Changing a minibinder against ribosomal protein bS18-alanine N-acetyltransferase

The surface covered by this binder runs from loops rich in aromatic residues, across strands with both nonpolar and charged side chains, to a largely hydrophobic helix near the C-terminus. It belongs to the [ribosomal protein bS18]-alanine N-acetyltransferase of Pseudomonadota. The binder has 87 residues, forming three helices and a long loop.

Target sequence: MVSPRVMTNKDLQLVHNIECSANQFPWTLKNFSDSLDAGHYAWVYSDAYDVVLGYAIVQLVLDEAHLLNLCVRPDMQRQGYGRFILEHIIDFSKARSASIVVLEVRESNKKAQNLYEQLGFNEMSVRRAYYPAENGRENAILMGLDLSMLSIFGDI

Starting binder: MTKEEKLEKLERKLELVLKKYKERLEQLEYFKKNPEEYASYDAPKPPNYGSPIFTAEEWDQRAEEIKKIAKKFVGLFIDEMIEVLNQ

Computed backbone of the complex, before any changes:
């Protein structure tokens, strides 16, 4: 079973190591510490043996949940953990009455885009030259999952 | 539940969907026209590589998505009301 827990400063070195192993242009250790200092919602996710498999960072802006970072260890990918983390974020957002979950994803990252689409995210725009890349810059796809209309249904 | 009670419940759901749609549309339109006020709510602080603030086109896309969802719910409720009337 995957278990979420609140990320703290004690986790930052491990989280940063995972980030560097998973991303060519990683967040810095300072970026992570700044997110915690800013009060962003951050979790680490562990398997049944308390082995950290990934993490996520969410910022609430008004009633919007902005997914700033979601990462699964490279050696533990393709086992459904990314989906579990994203479902946890969606549930958290609903519990906080968020109207939408939004994120950016590299245009080349089709695997992540497919996962987001399976969970109901829709493409909103292409943000040109958003990400650094080896030979210049790469576009981001801005995606969103509207939550605001889901609470209307009651029993029939 | 009686036919009349079912219809009343569906009518209330329809009113709620339309009210929610109007409220959300007004909020989105407000921030589209007042981007500095949206930014004052401490726009996302990722080590992002561009601004997380929505463009006018992106605000319009959000509004279109809410419209699609509202139309779906209205259609479902109307279909259900017609079924009740045919009982």
């Amino acid at each position: 079973m995957v278990s979420p827990r609140v990320m703290t400063n004690k986790d930052l070195q491990l989280v940063h190591n995972i980030e560097c192993s998973a991303n060519q242009f990683p967040w810095t250790l300072k970026n992570f510490s700044d997110s915690l200092d800013a009060g962003h919602y951050a979790w680490v996710y562990s398997d049944a043996y308390d082995v950290v498999l990934g993490y996520a960072i969410v910022q609430l802006v008004l009633d919007e949940a902005h997914l700033l970072n979601l990462c699964v260890r490279p050696d533990m990918q393709r086992q459904g953990y990314g989906r579990f983390i994203l479902e946890h974020i969606i549930d958290f957002s609903k519990a906080r009455s968020a109207s939408i979950v939004v994120l950016e994803v590299r245009e080349s990252n089709k695997k992540a885009q497919n996962l987001y689409e399976q969970l109901g995210f829709n493409e909103m725009s292409v943000r040109r030259a958003y990400y650094p890349a080896e030979n210049g810059r790469e576009n981001a796809i801005l995606m969103g999952l509207d939550l605001s209309m889901l609470s209307i249904f009651g029993d029939i | 539940m009686t036919k009349e009670e079912k219809l009343e419940k569906l009518e209330r759901k329809l009113e709620l969907v339309l009210k929610k749609y109007k409220e959300r549309l007004e909020q989105l339109e407000y921030f589209k026209k007042n981007p500095e006020e949206y930014a004052s709510y401490d726009a996302p602080k990722p080590p992002n590589y561009g601004s997380p603030i929505f463009t006018a086109e992106e605000w319009d896309q959000r509004a279109e998505e809410i419209k699609k969802i509202a139309k779906k719910f209205v259609g479902l409720f109307i279909d259900e009301m017609i079924e009740v009337l045919n009982q």

All structures and outcomes here come from prediction, and none is measured. Each step changes the parent, meaning the best binder so far.

Problem. What follows from changing L to F at position 10, Y to D at 38, D to N at 42 and E to L at 58?

Solution. The variant ranks far worse and cannot be placed reliably. In the parent, Y38 contacts target V61, L62 and E64, while E58 pairs with target R127. Losing these may hurt, but the four changes cannot be separated.

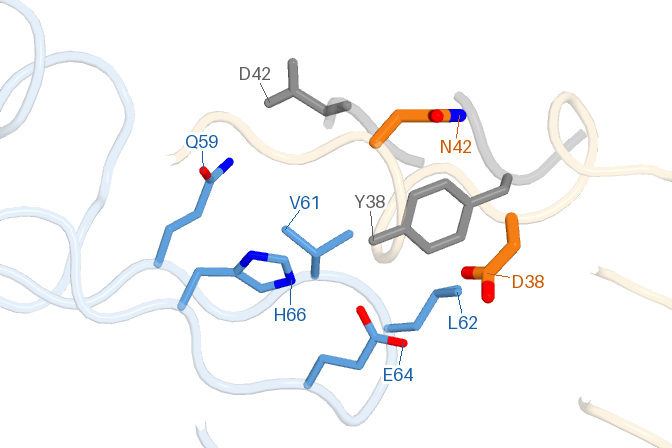
Y to D at 38 and D to N at 42 on the parent's pose, with old side chains gray, new ones orange and target Q59, V61, L62 and E64 blue. Here and below, any dashes link polar atoms that lie close in one sampled model; some don't hold up in repeat predictions, and the text doesn't count them.

Problem. How does F to R at position 73, in helix 3, fare?

Solution. The predicted effect is strongly negative. F73 rests against target M149 and F153, a hydrophobic patch that probably suits a charge poorly, and no dependable complex emerges with arginine.

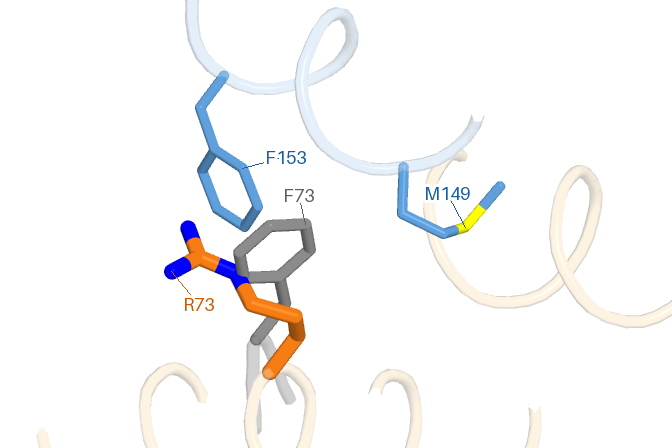
F to R at 73, beside target M149 and F153.

Problem. What does K to G at position 20, in helix 1, do?

Solution. It greatly underperforms in silico, leaving the binder's placement uncertain. K20 lies along target S148, M149 and I152. Glycine has no side chain to pack there and may also loosen the helix.

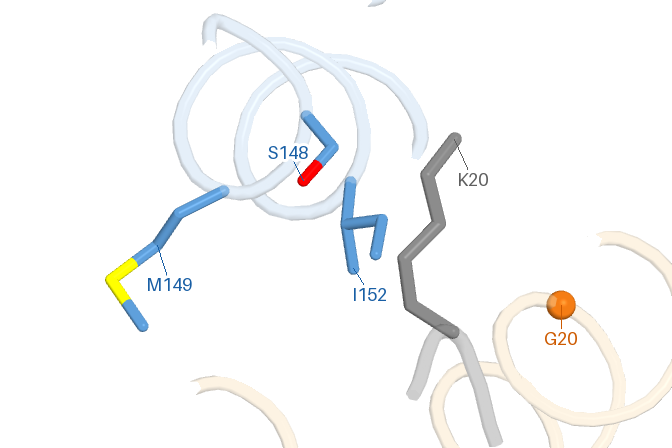
K to G at 20, with target S148, M149 and I152.

Problem. Where does W to H at position 59, in helix 3, rank?

Solution. It ranks worse. Tryptophan only grazes target E64, histidine makes no lasting contact, and binder I66 leaves target M149. The larger ring may support the binder's own fold, since its target contacts explain little.

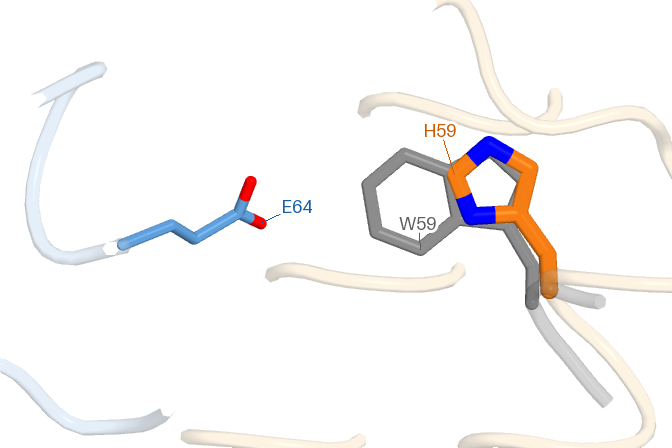
W to H at 59, near target E64.

Problem. What is the effect of K to L at position 20?

Solution. The predicted effect is neutral, so lysine stays. Leucine keeps target M149 and I152 and trades S148 for F153. Alongside the glycine result, this suggests that a helix-friendly hydrocarbon chain matters more here than charge.

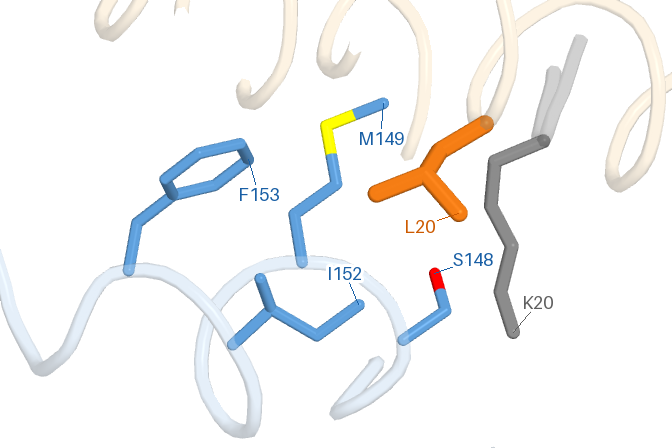
K to L at 20, with target S148, M149, I152 and F153.

Problem. How does R to E at position 62, in helix 3, compare?

Solution. It ranks far worse, with no trustworthy arrangement on the target. R62 forms a salt bridge with target E64 and lies against I100 and M124. Glutamate would probably turn that attraction into repulsion.

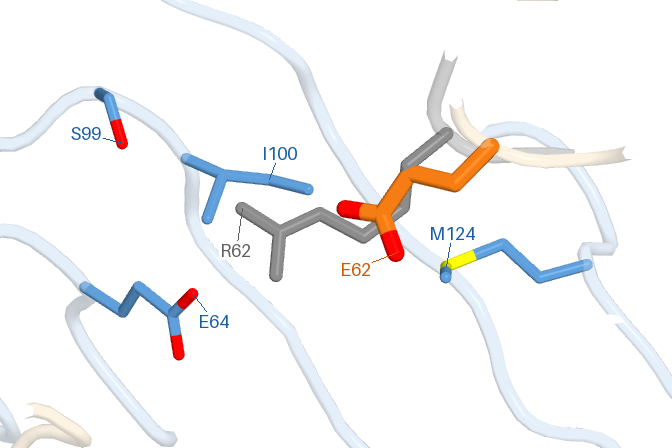
R to E at 62 on the parent's pose, with target E64, I100 and M124.

Problem. What happens with E to N at position 58, in helix 3?

Solution. The predicted effect is large and negative, and the docking becomes uncertain. E58 hydrogen-bonds to target S125, touches L142 and pairs with R127. Shorter, neutral asparagine probably cannot sustain this network.

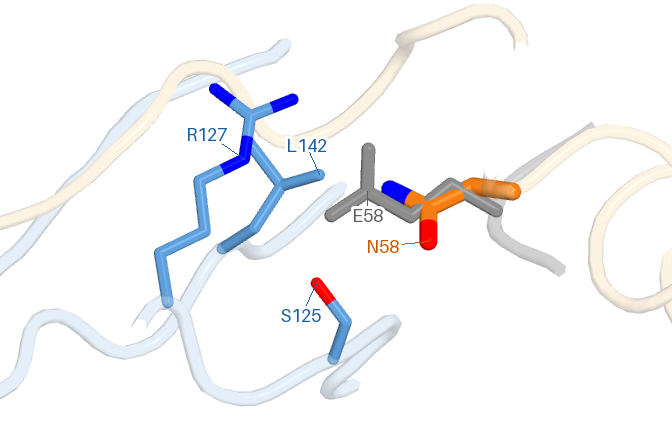
E to N at 58 on the parent's pose, with target S125, R127 and L142.

Problem. How does D to I at position 42, in the loop, fare?

Solution. It far outperforms the parent in silico and replaces it. Aspartate only brushes target Q59, whereas isoleucine packs against target V61, suggesting that this strand prefers a nonpolar neighbor. Among other shifts, binder R24 gains a salt bridge with target D146.

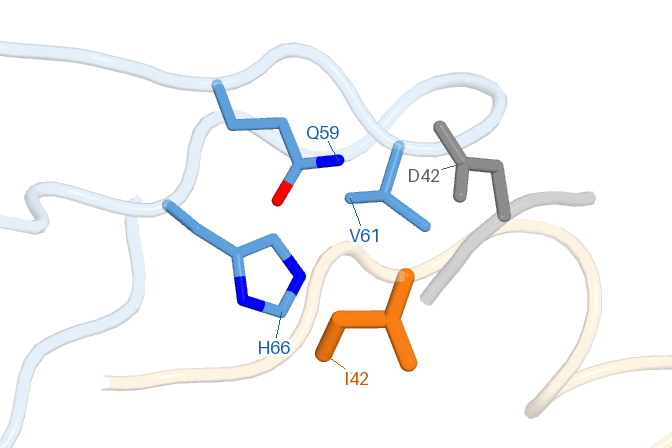
D to I at 42, with target Q59, V61 and H66.

Problem. What follows from Y to S at position 21, Y to L at 41, N to G at 48 and F to I at 77?

Solution. The combination ranks better and is carried forward. L41, in helix 2, adds target V61 to its contact with L62. G48 loses target P132 but keeps its backbone hydrogen bond to R137. I77 retains target F153 while losing I152, and position 21 stays marginal. The added packing may help, but no change is isolated.

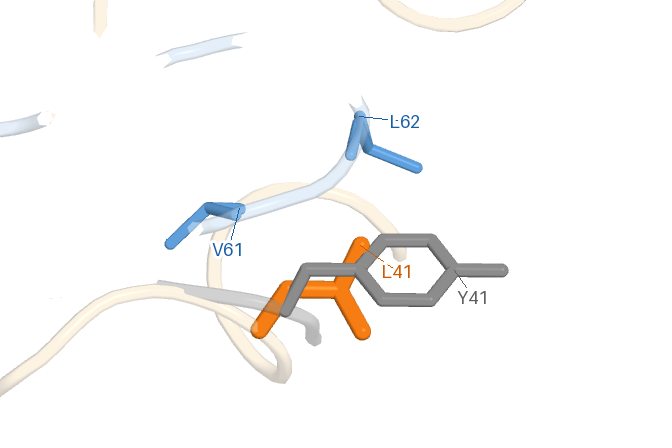
Y to L at 41, beside target V61 and L62.

Problem. What does E to W at position 58 do?

Solution. It underperforms in silico. Tryptophan covers target M124, S125 and L142 but gives up the S125 hydrogen bond and R127 salt bridge. Bulk apparently does not repay those polar contacts.

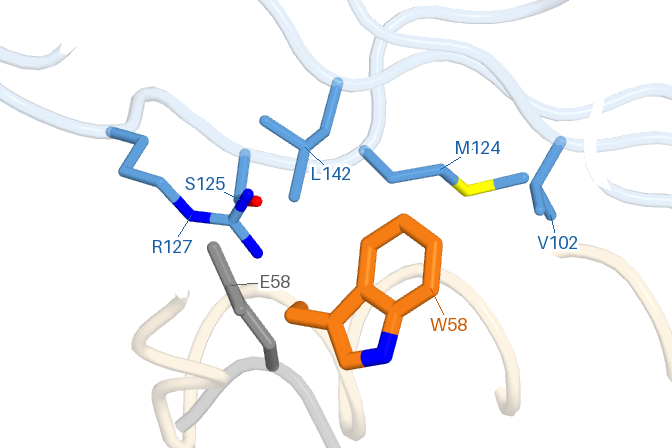
E to W at 58, with target M124, S125, R127 and L142.

Problem. How does E to A at position 65, in helix 3, compare?

Solution. The predicted effect is positive, making this the new parent. Glutamate scarcely reaches target N122 by now, while alanine sits against target M124. A small, nonpolar side chain plausibly fits this strand better than an unpaired charge.

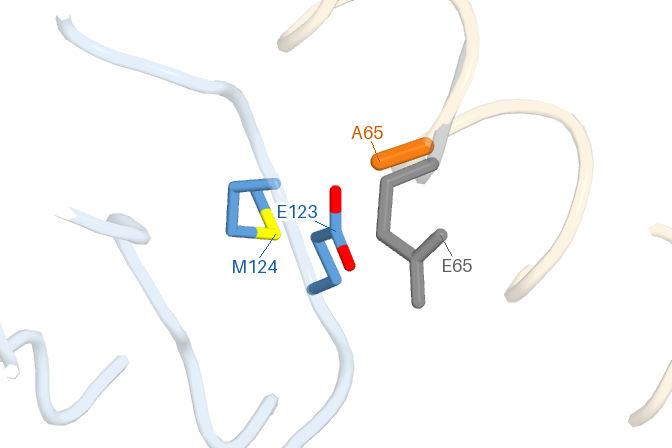
E to A at 65, with the old binder on the new pose, near target E123 and M124.

Problem. Where does S to E at position 21, in helix 1, rank?

Solution. It ranks about level and is not kept. Both residues merely skim target M149, which may explain the tolerance.

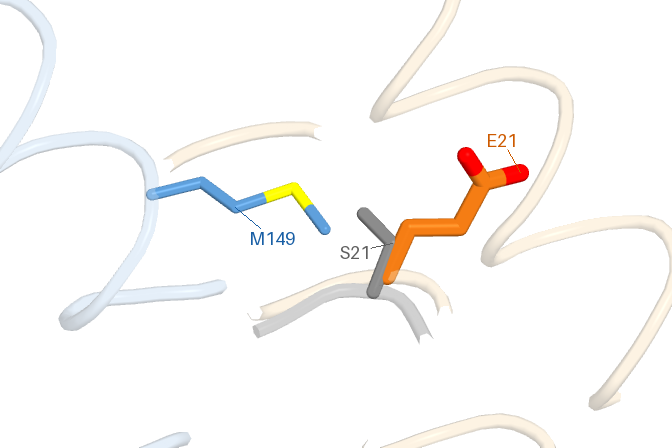
S to E at 21, near target M149.

Problem. What happens with K to S at position 45, in the loop?

Solution. It roughly matches the parent in silico, and lysine remains. A salt bridge with target E104 gives way to a hydrogen bond with target Y130. Binder I42 gains target H66, while binder E58 loses its salt bridge, so gains and losses may cancel.

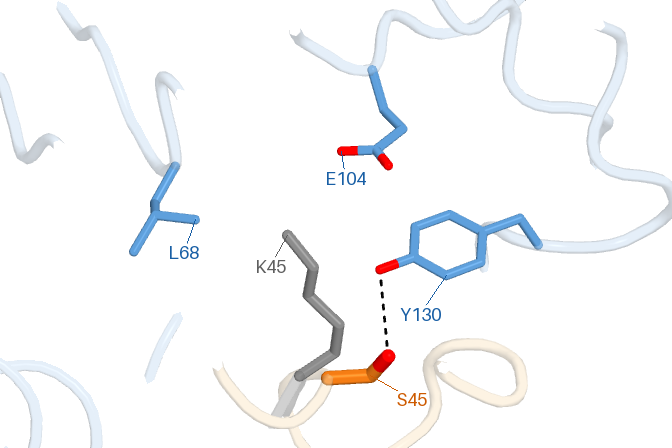
K to S at 45, with target L68, E104 and Y130.

Problem. How do L to Y at position 10, K to G at 13, R to M at 24 and Q to L at 27 fare together?

Solution. These helix 1 changes rank far worse and yield no reliable complex. K13 contacts target I152, D155 and I156 and hydrogen-bonds to the F153 backbone, while the other three hardly meet the target. Glycine is therefore a plausible but unproven cause.

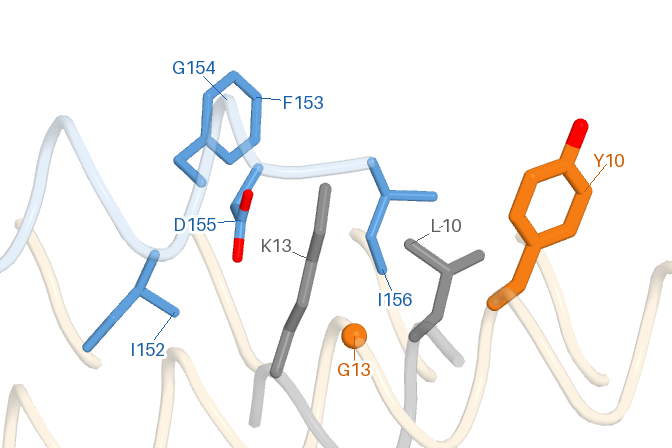
K to G at 13 and L to Y at 10 on the parent's pose, with target I152 through I156.

Problem. What follows from K to E at position 13, A to R at 43, E to Q at 58 and F to Y at 73?

Solution. The predicted effect is strongly negative. E13 loses the hydrogen bond to target F153, and Q58 the salt bridge with target R127. R43 meets target H40 instead of L68, and Y73 loses target L150. Any of these could contribute.

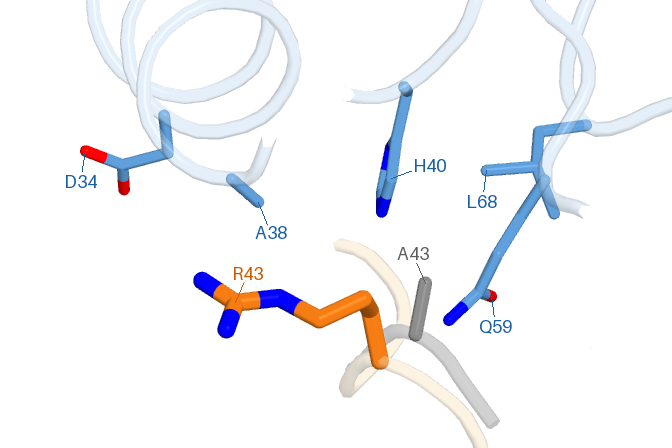
A to R at 43, with target H40, Q59 and L68.

The best design overall carries S21, L41, I42, G48, A65 and I77, and ranks far better than the start.

Final binder: MTKEEKLEKLERKLELVLKKSKERLEQLEYFKKNPEEYASLIAPKPPGYGSPIFTAEEWDQRAEAIKKIAKKFVGLIIDEMIEVLNQ

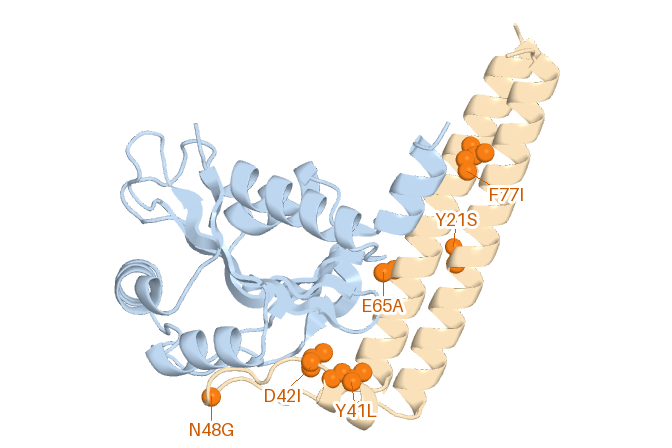
The final complex, with the target pale blue, the binder pale orange and side chains that differ from the start as orange spheres.

Along the target's strands, the predictions favor nonpolar binder residues: isoleucine at 42 near target V61, alanine at 65 against target M124, and possibly leucine at 41. They also favor complementary charges, with binder R62 facing target E64 and binder E58 facing target R127.

At the target's C-terminal helix, they favor phenylalanine at binder position 73 and, less certainly, lysine at 13. Lysine and leucine both serve at 20, although its packing fades in the final model. Binder P46 and Y49 cover the target's aromatic loops but are untested.

The predictions disfavor reversing the charge at 62, removing it at 58, and placing arginine at 73, glycine at 20 or histidine at 59. Positions 21 and 45 tolerate the polar alternatives tried.